# Tuning a minibinder against a bacterial hemagglutinin

The target is a hemagglutinin from Pseudomonadota, possibly a single domain of the protein. The binding site spans a face of β-strands with neighboring loops and short helices. The binder has 63 residues and three helices.

Target sequence: MFSSSGTRSGIQIGDRSLIEVPSTGNAKIFSGATDVEVKQYFSQLTGSTQLPSPRSIPGKGDIYVVNTPEGNFTLRNFSSSSGQTGPAWTIDVPKAAAGTTYNPEIKFLIGNP

Starting binder: MSEQEYLIEVAILYAFIKDEQEAIGKYYSKKEFKKKVLKKKDKYSPEIIEGALAMADSNMPDN

Structure prediction before any mutation:
């Protein structure tokens, strides 16, 4: 059983546990996830059985949105912070779902650990 | 427009402003974020602007 939604320990994603990496911002950053695993995590997070069709944005990437009673979750594979973090999937999370009082983003670094 | 198209357009506007925040290494307050949303009214319909303001209310901390 995971004990919290905070930054304390790893998360279960697919067949693996991921450990939060240190960050200079308020976002929760994880490494080592595949694109498939990130999409599975987003589905679990939003309570969806499958992802909606994304919107592809020329020159940027894809964005998905799921509306829930807690608010809108978004998943996108484009981020201007890639110069700082490297490429990453970014999830924007409603306050009610994130359990935080500041910028509720979750990032998954893209690439091999 | 359909509900899904509406949600996507709102999410796109929200994400663009979040991406701008990331590019400059700065966390906008909800007030600043909403000001940035309102500056986009030339590019987005009033419905989309209102949706992005509401999404800021649901997703960003109160301060």
């Amino acid at each position: 059983m995971f004990s919290s939604s905070g930054t304390r320990s790893g998360i279960q994603i697919g067949d693996r546990s991921l450990i939060e990496v240190p960050s200079t911002g308020n976002a929760k950053i994880f490494s080592g996830a595949t694109d498939v695993e990130v999409k599975q995590y987003f589905s679990q997070l939003t309570g969806s059985t499958q992802l909606p069709s994304p919107r592809s944005i020329p020159g940027k990437g894809d964005i998905y949105v799921v509306n829930t009673p807690e608010g809108n979750f978004t998943l996108r594979n484009f981020s201007s912070s890639s110069g700082q973090t490297g490429p990453a999937w970014t999830i924007d999370v409603p306050k009610a779902a994130a359990g935080t009082t500041y910028n509720p983003e979750i990032k998954f670094l893209i690439g091999n650990p | 427009m359909s509900e899904q198209e509406y949600l996507i357009e709102v999410a796109i506007l929200y994400a663009f402003i979040k991406d701008e925040q990331e590019a400059i290494g700065k966390y906008y307050s909800k007030k600043e974020f909403k000001k940035k949303v309102l500056k986009k009214k030339d590019k987005y319909s009033p419905e989309i602007i209102e949706g992005a303001l509401a999404m800021a209310d649901s997703n960003m901390p109160d301060n």

All structures and effects on binding here are a model's informed guesses, not measurements. Each trial makes substitutions in the incumbent, the best binder so far, and is compared with it.

## 1. Ala15→Asp

Ala15, in the binder's first helix, only grazes the target's Ile63, Arg76 and Phe78. Can I order Ala15→Asp without worrying about losing binding?

No, binding is predicted to drop. Aspartate gains a salt bridge with the target's Arg76 and a hydrogen bond to Thr74, but sits near the like-charged Asp92, and neighboring binder residues lose contacts. Repulsion and crowding may outweigh the gains.

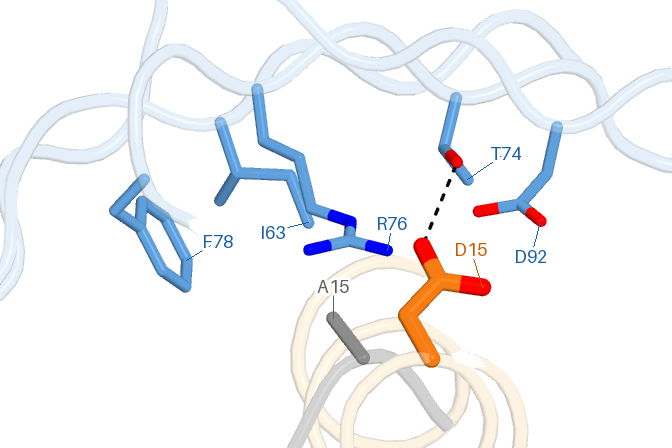
Ala15→Asp near Thr74, Arg76 and Asp92, with the old side chain gray, the new one orange and target residues blue. Throughout, dashed lines are the polar contacts of just the one model drawn; the text goes by what most predictions agree on, which may be fewer bonds.

## 2. Ala11→Gly and Asn59→His

Ala11 rests on the target's Val65. Asn59, in the binder's third helix, hydrogen-bonds to the target's Asn72 backbone and touches Pro94. Should these substitutions go into the affinity-maturation round?

Yes; they boost predicted binding, and this pair becomes the incumbent. Glycine only skims the target, while histidine keeps the hydrogen bond and lies across Asp92, Val93 and Pro94. The ring's broader contact is a plausible cause, though neither substitution is tested alone.

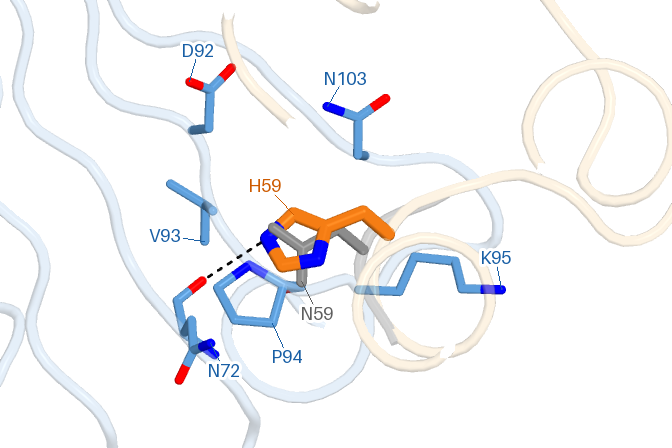
Asn59→His beside the target's Asn72, Asp92, Val93 and Pro94.

## 3. Lys18→Met

The binder's Lys18 forms a salt bridge with the target's Glu105. Can the Lys18→Met variant out-bind the incumbent?

No, it is predicted to tie, so lysine stays. Methionine loses the charge pair but still lies against Glu105, suggesting that a long neutral side chain can substitute in this background.

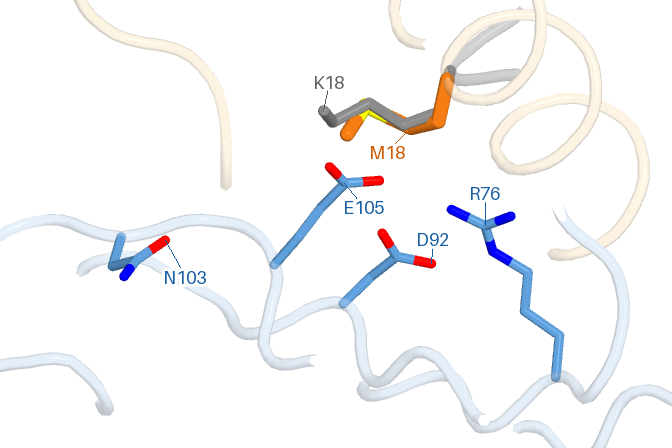
Lys18→Met near the target's Asp92 and Glu105.

## 4. Leu7→Met

Leu7, early in the first helix, sits against the target's Val65 and Asn67. Is Leu7→Met safe to order without losing binding?

No, the model expects weaker binding. Methionine reaches only Asn67, and the binder's Ile8 also loses Val65. A flexible, unbranched chain may cover this hydrophobic spot less well.

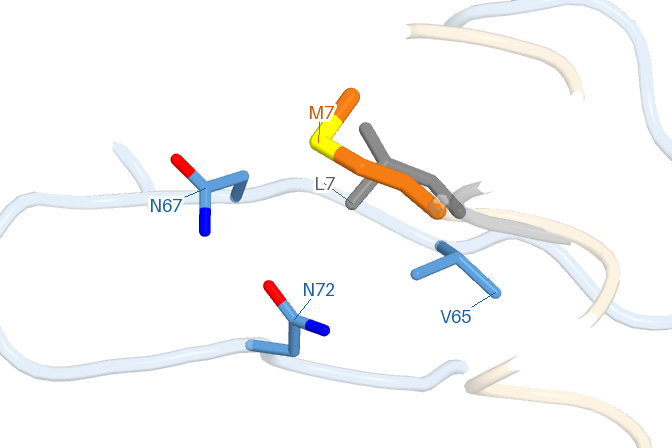
Leu7→Met beside the target's Val65 and Asn67.

## 5. Tyr14→Phe

The binder's Tyr14 leans on the target's Asp92 and hydrogen-bonds to Asn103. Does Tyr14→Phe belong in the affinity-maturation round?

Yes; predicted binding improves, and the incumbent now carries Phe14. The ring stays on Asp92 without the hydrogen bond, and the binder's Lys18 gains a salt bridge to Asp92 despite nearing the positive Arg76. Removing the hydroxyl may let lysine settle there.

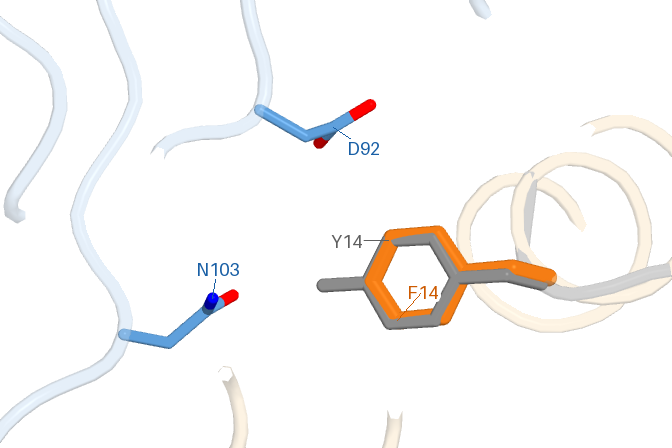
Tyr14→Phe near the target's Asp92 and Asn103.

## 6. Phe14→Tyr and Ala23→Asn

Phe14 contacts the target's Asp92, while Ala23 just brushes Ser80. Can a variant with both substitutions out-bind the incumbent?

No, it falls short in the prediction. Asn23 makes fuller contact with Ser80, and Tyr14 lies on Asp92 without recovering its hydrogen bond. Given trial 5, the restored hydroxyl is the likelier cost.

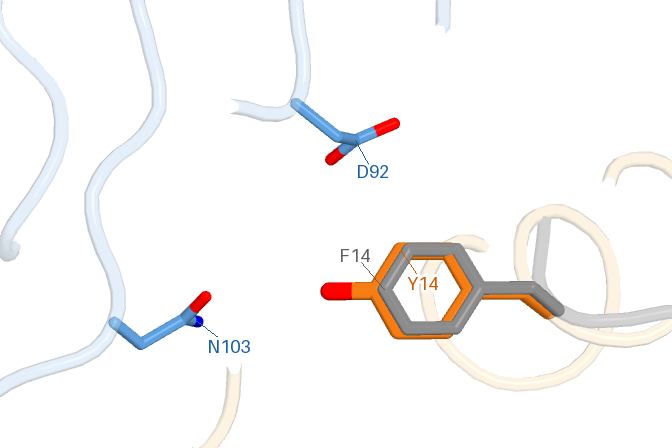
Phe14→Tyr near the target's Asp92 and Asn103.

## 7. Ile8→Glu, Lys18→Ala and His59→Lys

Ile8 lies against the target's Arg55, Lys18 pairs with Asp92 and Glu105, and His59 covers Asp92 through Pro94. Can I order these substitutions without risking binding?

No, predicted binding drops sharply. Glu8 gains a salt bridge to Arg55, but Ala18 loses its charge pairs and Lys59 lets go of Asp92 and Val93. The binder's Phe14 also leaves Asp92. Uncovering that patch probably matters, though the blame cannot be divided.

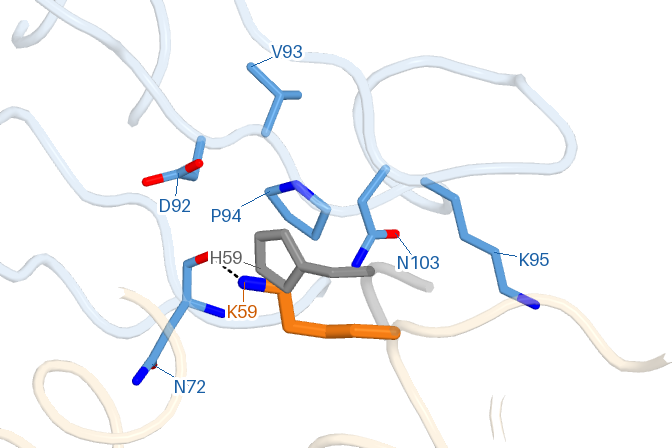
His59→Lys near the target's Asp92, Val93, Pro94 and Asn103.

## 8. Leu7→Val, Lys18→Thr and Tyr27→Phe

Leu7 touches the target's Val65 and Asn67, Lys18 bridges Asp92 and Glu105, and Tyr27, in a binder loop, hydrogen-bonds to the Asn103 backbone. Should this set go into affinity maturation?

No; it badly undermines predicted binding. Val7 keeps both partners, but Thr18 hardly reaches the acids, and Phe27 trades its hydrogen bond for contact with Tyr102. The binder's His59 also slips off Asp92 and Val93. The lost polar links are the likelier causes.

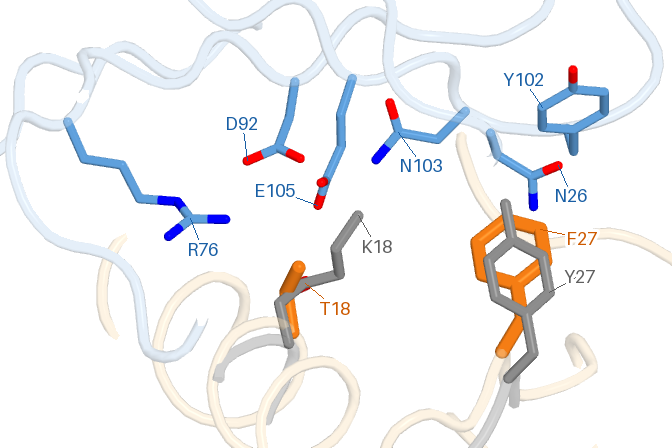
Lys18→Thr and Tyr27→Phe near the target's Asp92, Tyr102, Asn103 and Glu105.

## 9. Ile8→Met and Ala15→Leu

Ile8 rests on the target's Arg55 and Ala15 on Phe78. Can this double variant bind more tightly than the incumbent?

No, its computed binding is weaker. Met8 adds the target's Ile63 and Val65, and Leu15 meets Ile63, Thr74 and Arg76. Yet the binder's Ile12 loses Ile63 and its Phe16 loses Lys60, so the extra bulk may displace existing contacts.

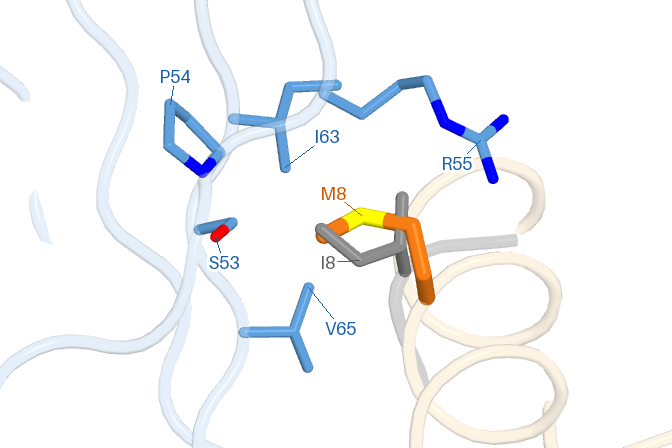
Ile8→Met near the target's Arg55, Ile63 and Val65.

## 10. Leu7→Val, Ile8→Asn and Ser58→Gln

Leu7 contacts the target's Val65 and Asn67, Ile8 touches Arg55, and Ser58 shares a backbone hydrogen bond with Lys95. Can I order all three substitutions without losing binding?

Yes, binding is expected to improve, and this becomes the incumbent. Val7 and Asn8 keep their partners. Gln58 retains the Lys95 bond, touches Gly71 and hydrogen-bonds to the Asn72 backbone, while the binder's Gln4 gains a bond to the Val65 backbone. These added bonds may explain the gain, but no single substitution can claim it.

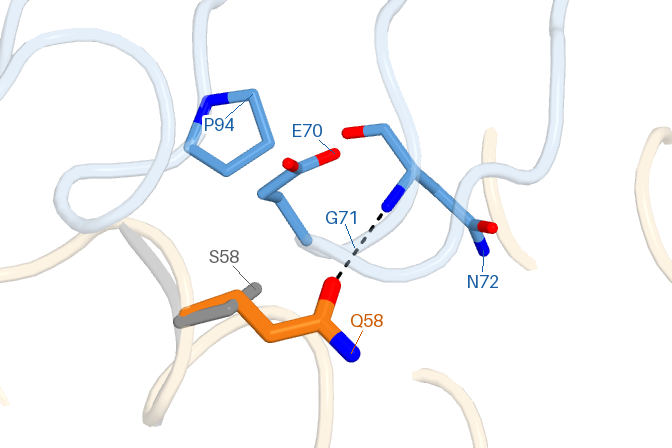
Ser58→Gln beside the target's Gly71 and Asn72.

## 11. Glu22→Met

Glu22, at the end of the first helix, forms a salt bridge with the target's Arg76 and hydrogen-bonds to Ser79 and Ser80, close to the like-charged Glu105. Is Glu22→Met worth taking into affinity maturation?

No; it weakens modelled binding. Methionine only skims Ser80, and the binder's Tyr27 loses its bond to the target's Asn103. A long, greasy side chain may fit poorly on this polar edge.

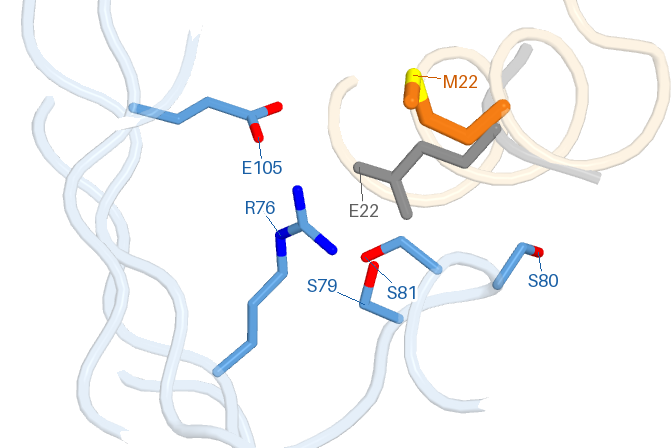
Glu22→Met near the target's Arg76, Ser79 and Ser80.

## 12. Ala15→Ser and Tyr28→Leu

Ala15 lightly touches the target's Ile63, Arg76 and Phe78, while Tyr28 has no consistent target contact. Can this variant out-bind the incumbent?

No, it is predicted to fall short. Both positions keep the same relationship to the target, though the binder's Glu22 loses its bond to the Ser80 backbone. The contacts offer little explanation.

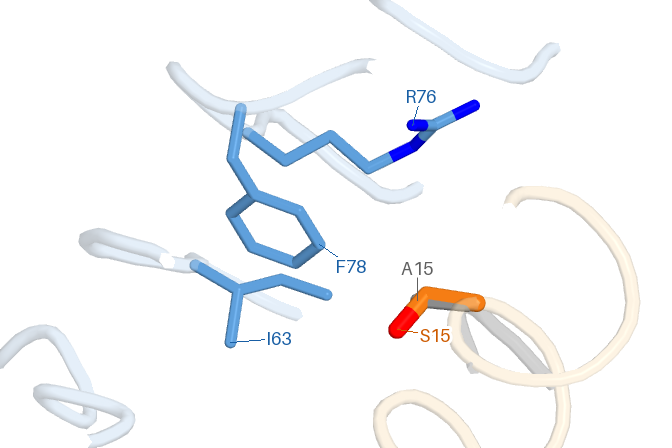
Ala15→Ser near the target's Ile63, Arg76 and Phe78.

## 13. Tyr6→Arg, Val37→Ile and Ala54→Val

These residues, one in each binder helix, make no lasting contact with the target. Can I order the substitutions without worrying about binding?

Yes, predicted binding holds steady, though the incumbent stays. The replacements also remain off the interface, which probably explains the tolerance.

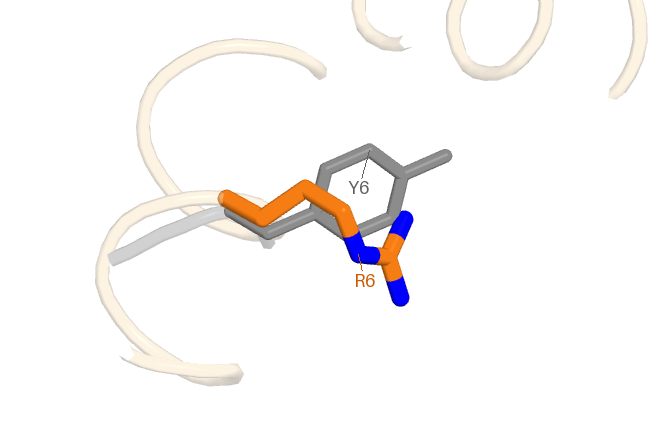
Tyr6→Arg, with no target residue close enough to show.

## 14. Ala15→Ser, Val37→Ile and Lys41→Arg

Ala15 grazes the target's Ile63, Arg76 and Phe78; Val37 and Lys41, in the second helix, lie off the interface. Should these substitutions enter the affinity-maturation round?

No; predicted binding suffers greatly. Ser15 hydrogen-bonds to the target's Asp92, but the binder's Gln4 and Val7 both lose Val65, hinting that the first helix shifts. Ile37 and Arg41 stay clear of the target. Serine is a suspect, since it appears in trial 12 too, but it is never isolated.

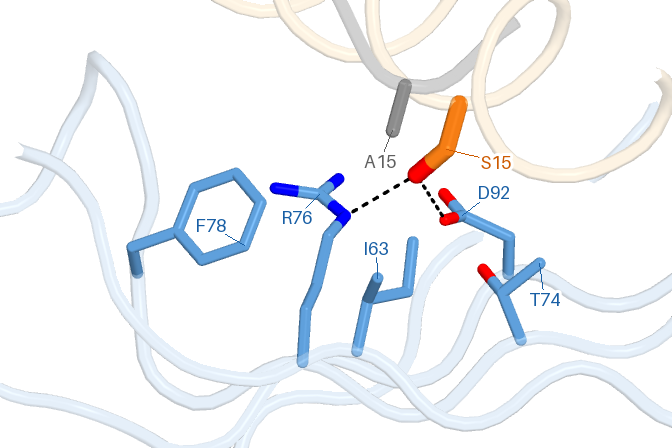
Ala15→Ser near the target's Ile63, Arg76 and Asp92.

## 15. Lys26→Arg and Lys39→Ala

Neither Lys26, in a binder loop, nor Lys39, in the second helix, touches the target consistently. Can this variant bind better than the incumbent?

No, the prediction is weaker binding. The new residues also miss the target, but the binder's Tyr27 loses its bond to the Asn103 backbone. An indirect shift in the loop is possible.

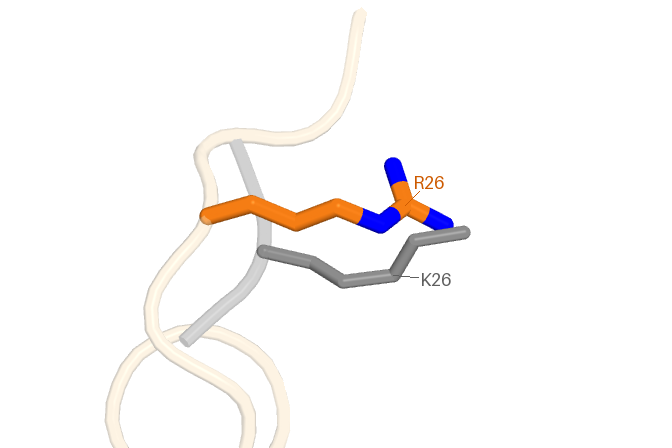
Lys26→Arg, with no target residue near enough to draw.

## 16. Glu9→Gln, Met60→Asp and Pro61→Leu

Glu9 forms a salt bridge with the target's Arg55. In the binder's tail, Met60 touches the target's Asn103 and bonds through its backbone to Lys95, and Pro61 skims the loop around Tyr102. Is this set safe to order?

No, expected binding falls steeply. Gln9 loses the salt bridge, Asp60 merely rests on Lys95, and Leu61 leaves the target. Loosening two separate parts of the interface probably adds up.

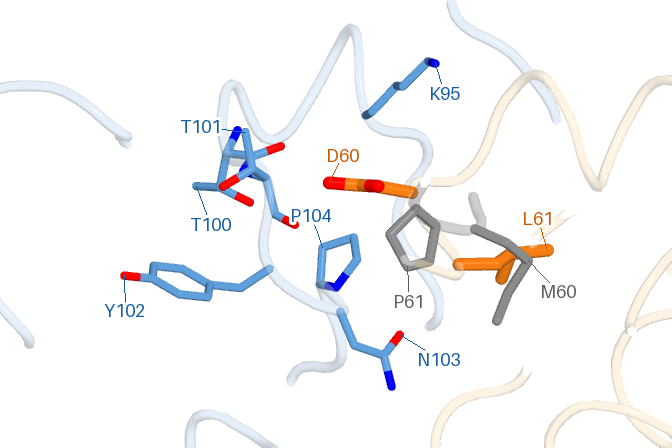
Met60→Asp and Pro61→Leu near the target's Lys95, Tyr102 and Asn103.

## 17. Glu22→Ala

The binder's Glu22 links to the target's Arg76, Ser79 and Ser80, near Glu105. Should Glu22→Ala go into affinity maturation?

It is optional; predicted binding is about the same, and Glu22 stays. Alanine only brushes Ser80 and Ser81. Glutamate's bonds may be offset by repulsion from Glu105, so methionine's cost in trial 11 probably reflects its bulk more than the lost bonds.

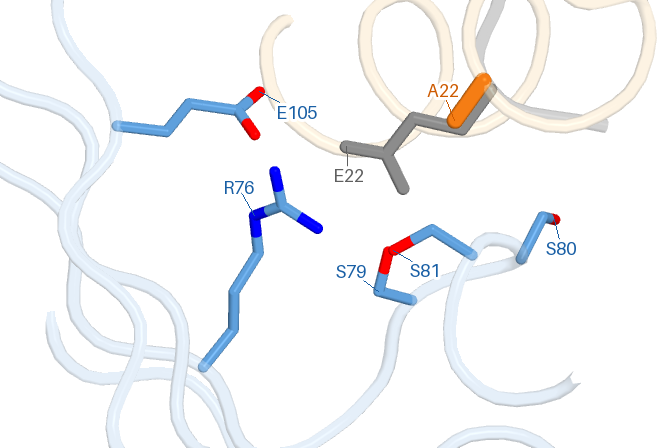
Glu22→Ala near the target's Arg76, Ser80, Ser81 and Glu105.

## 18. Ile12→Gln

Ile12, midway along the first helix, nestles against the target's Arg55, Ile57 and Ile63. Can the Ile12→Gln variant out-bind the incumbent?

No, it falls far short in the prediction. Glutamine gains a hydrogen bond to Arg55 and keeps Ile57, but loses Ile63. A polar amide probably suits this hydrophobic patch poorly.

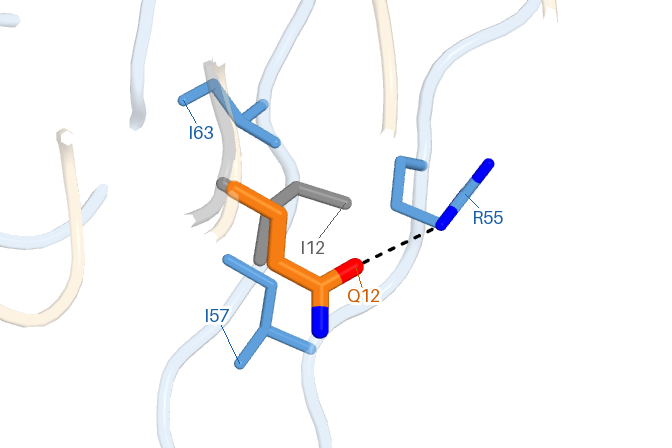
Ile12→Gln against the target's Arg55, Ile57 and Ile63.

## 19. Gln4→Arg, Val7→Ile and His59→Asn

Gln4 contacts the target's Pro52 and the Val65 backbone, and Val7 touches Val65 and Asn67. His59 covers Asp92 through Pro94 and bonds to the Asn72 and Val93 backbones. Can I order these substitutions without losing binding?

No, predicted binding drops heavily. Arg4 and Ile7 keep their partners, but Asn59 holds only the target's Asn103. Losing histidine is the likeliest cause, consistent with trials 2 and 7, though it never changes alone.

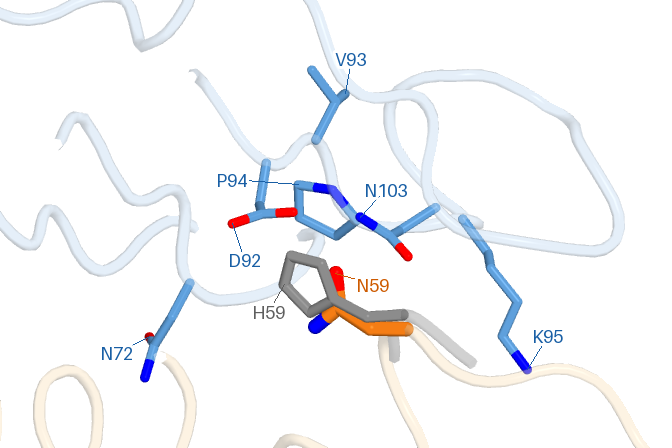
His59→Asn near the target's Asn72, Val93, Pro94 and Asn103.

## What does this target want from a binder?

The best design comes from trial 10 and carries Leu7→Val, Ile8→Asn, Ala11→Gly, Tyr14→Phe, Ser58→Gln and Asn59→His. It is predicted to bind far better than the start, with a confidently modelled interface.

Final binder: MSEQEYVNEVGILFAFIKDEQEAIGKYYSKKEFKKKVLKKKDKYSPEIIEGALAMADQHMPDN

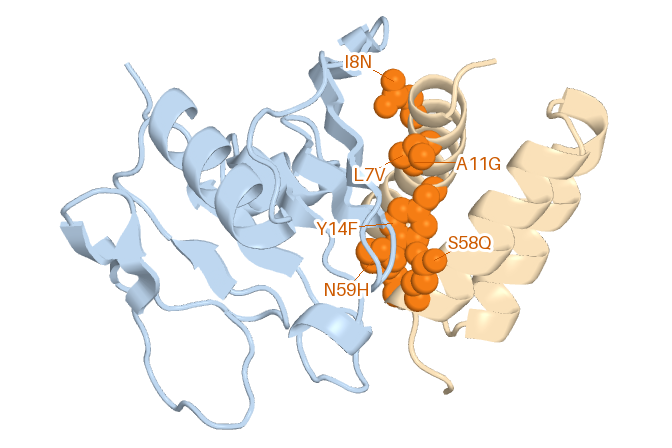
The final complex, with the target pale blue, the binder pale orange and side chains that differ from the start as orange spheres.

Along the binder's first helix, the predictions favor hydrophobic Ile12 on the target's Ile57 and Ile63, a branched residue at 7 against Val65, and phenylalanine over tyrosine at 14 beside Asp92. Position 15 does best as alanine: every variant with a larger or polar residue there fares worse.

Evidence from combined substitutions also favors His59 across the target's Asp92 to Pro94, Gln58 reaching the Asn72 backbone, and a long side chain at 18 toward Asp92 and Glu105. It supports keeping Glu9 opposite Arg55, Tyr27 bonded to the Asn103 backbone, and Met60 in the tail. Position 22 accepts glutamate or alanine.

The predictions argue against methionine at 7 or 22, glutamine at 12, and short residues at 18. Above all, they discourage adding a salt bridge or hydrogen bond at the expense of snug packing.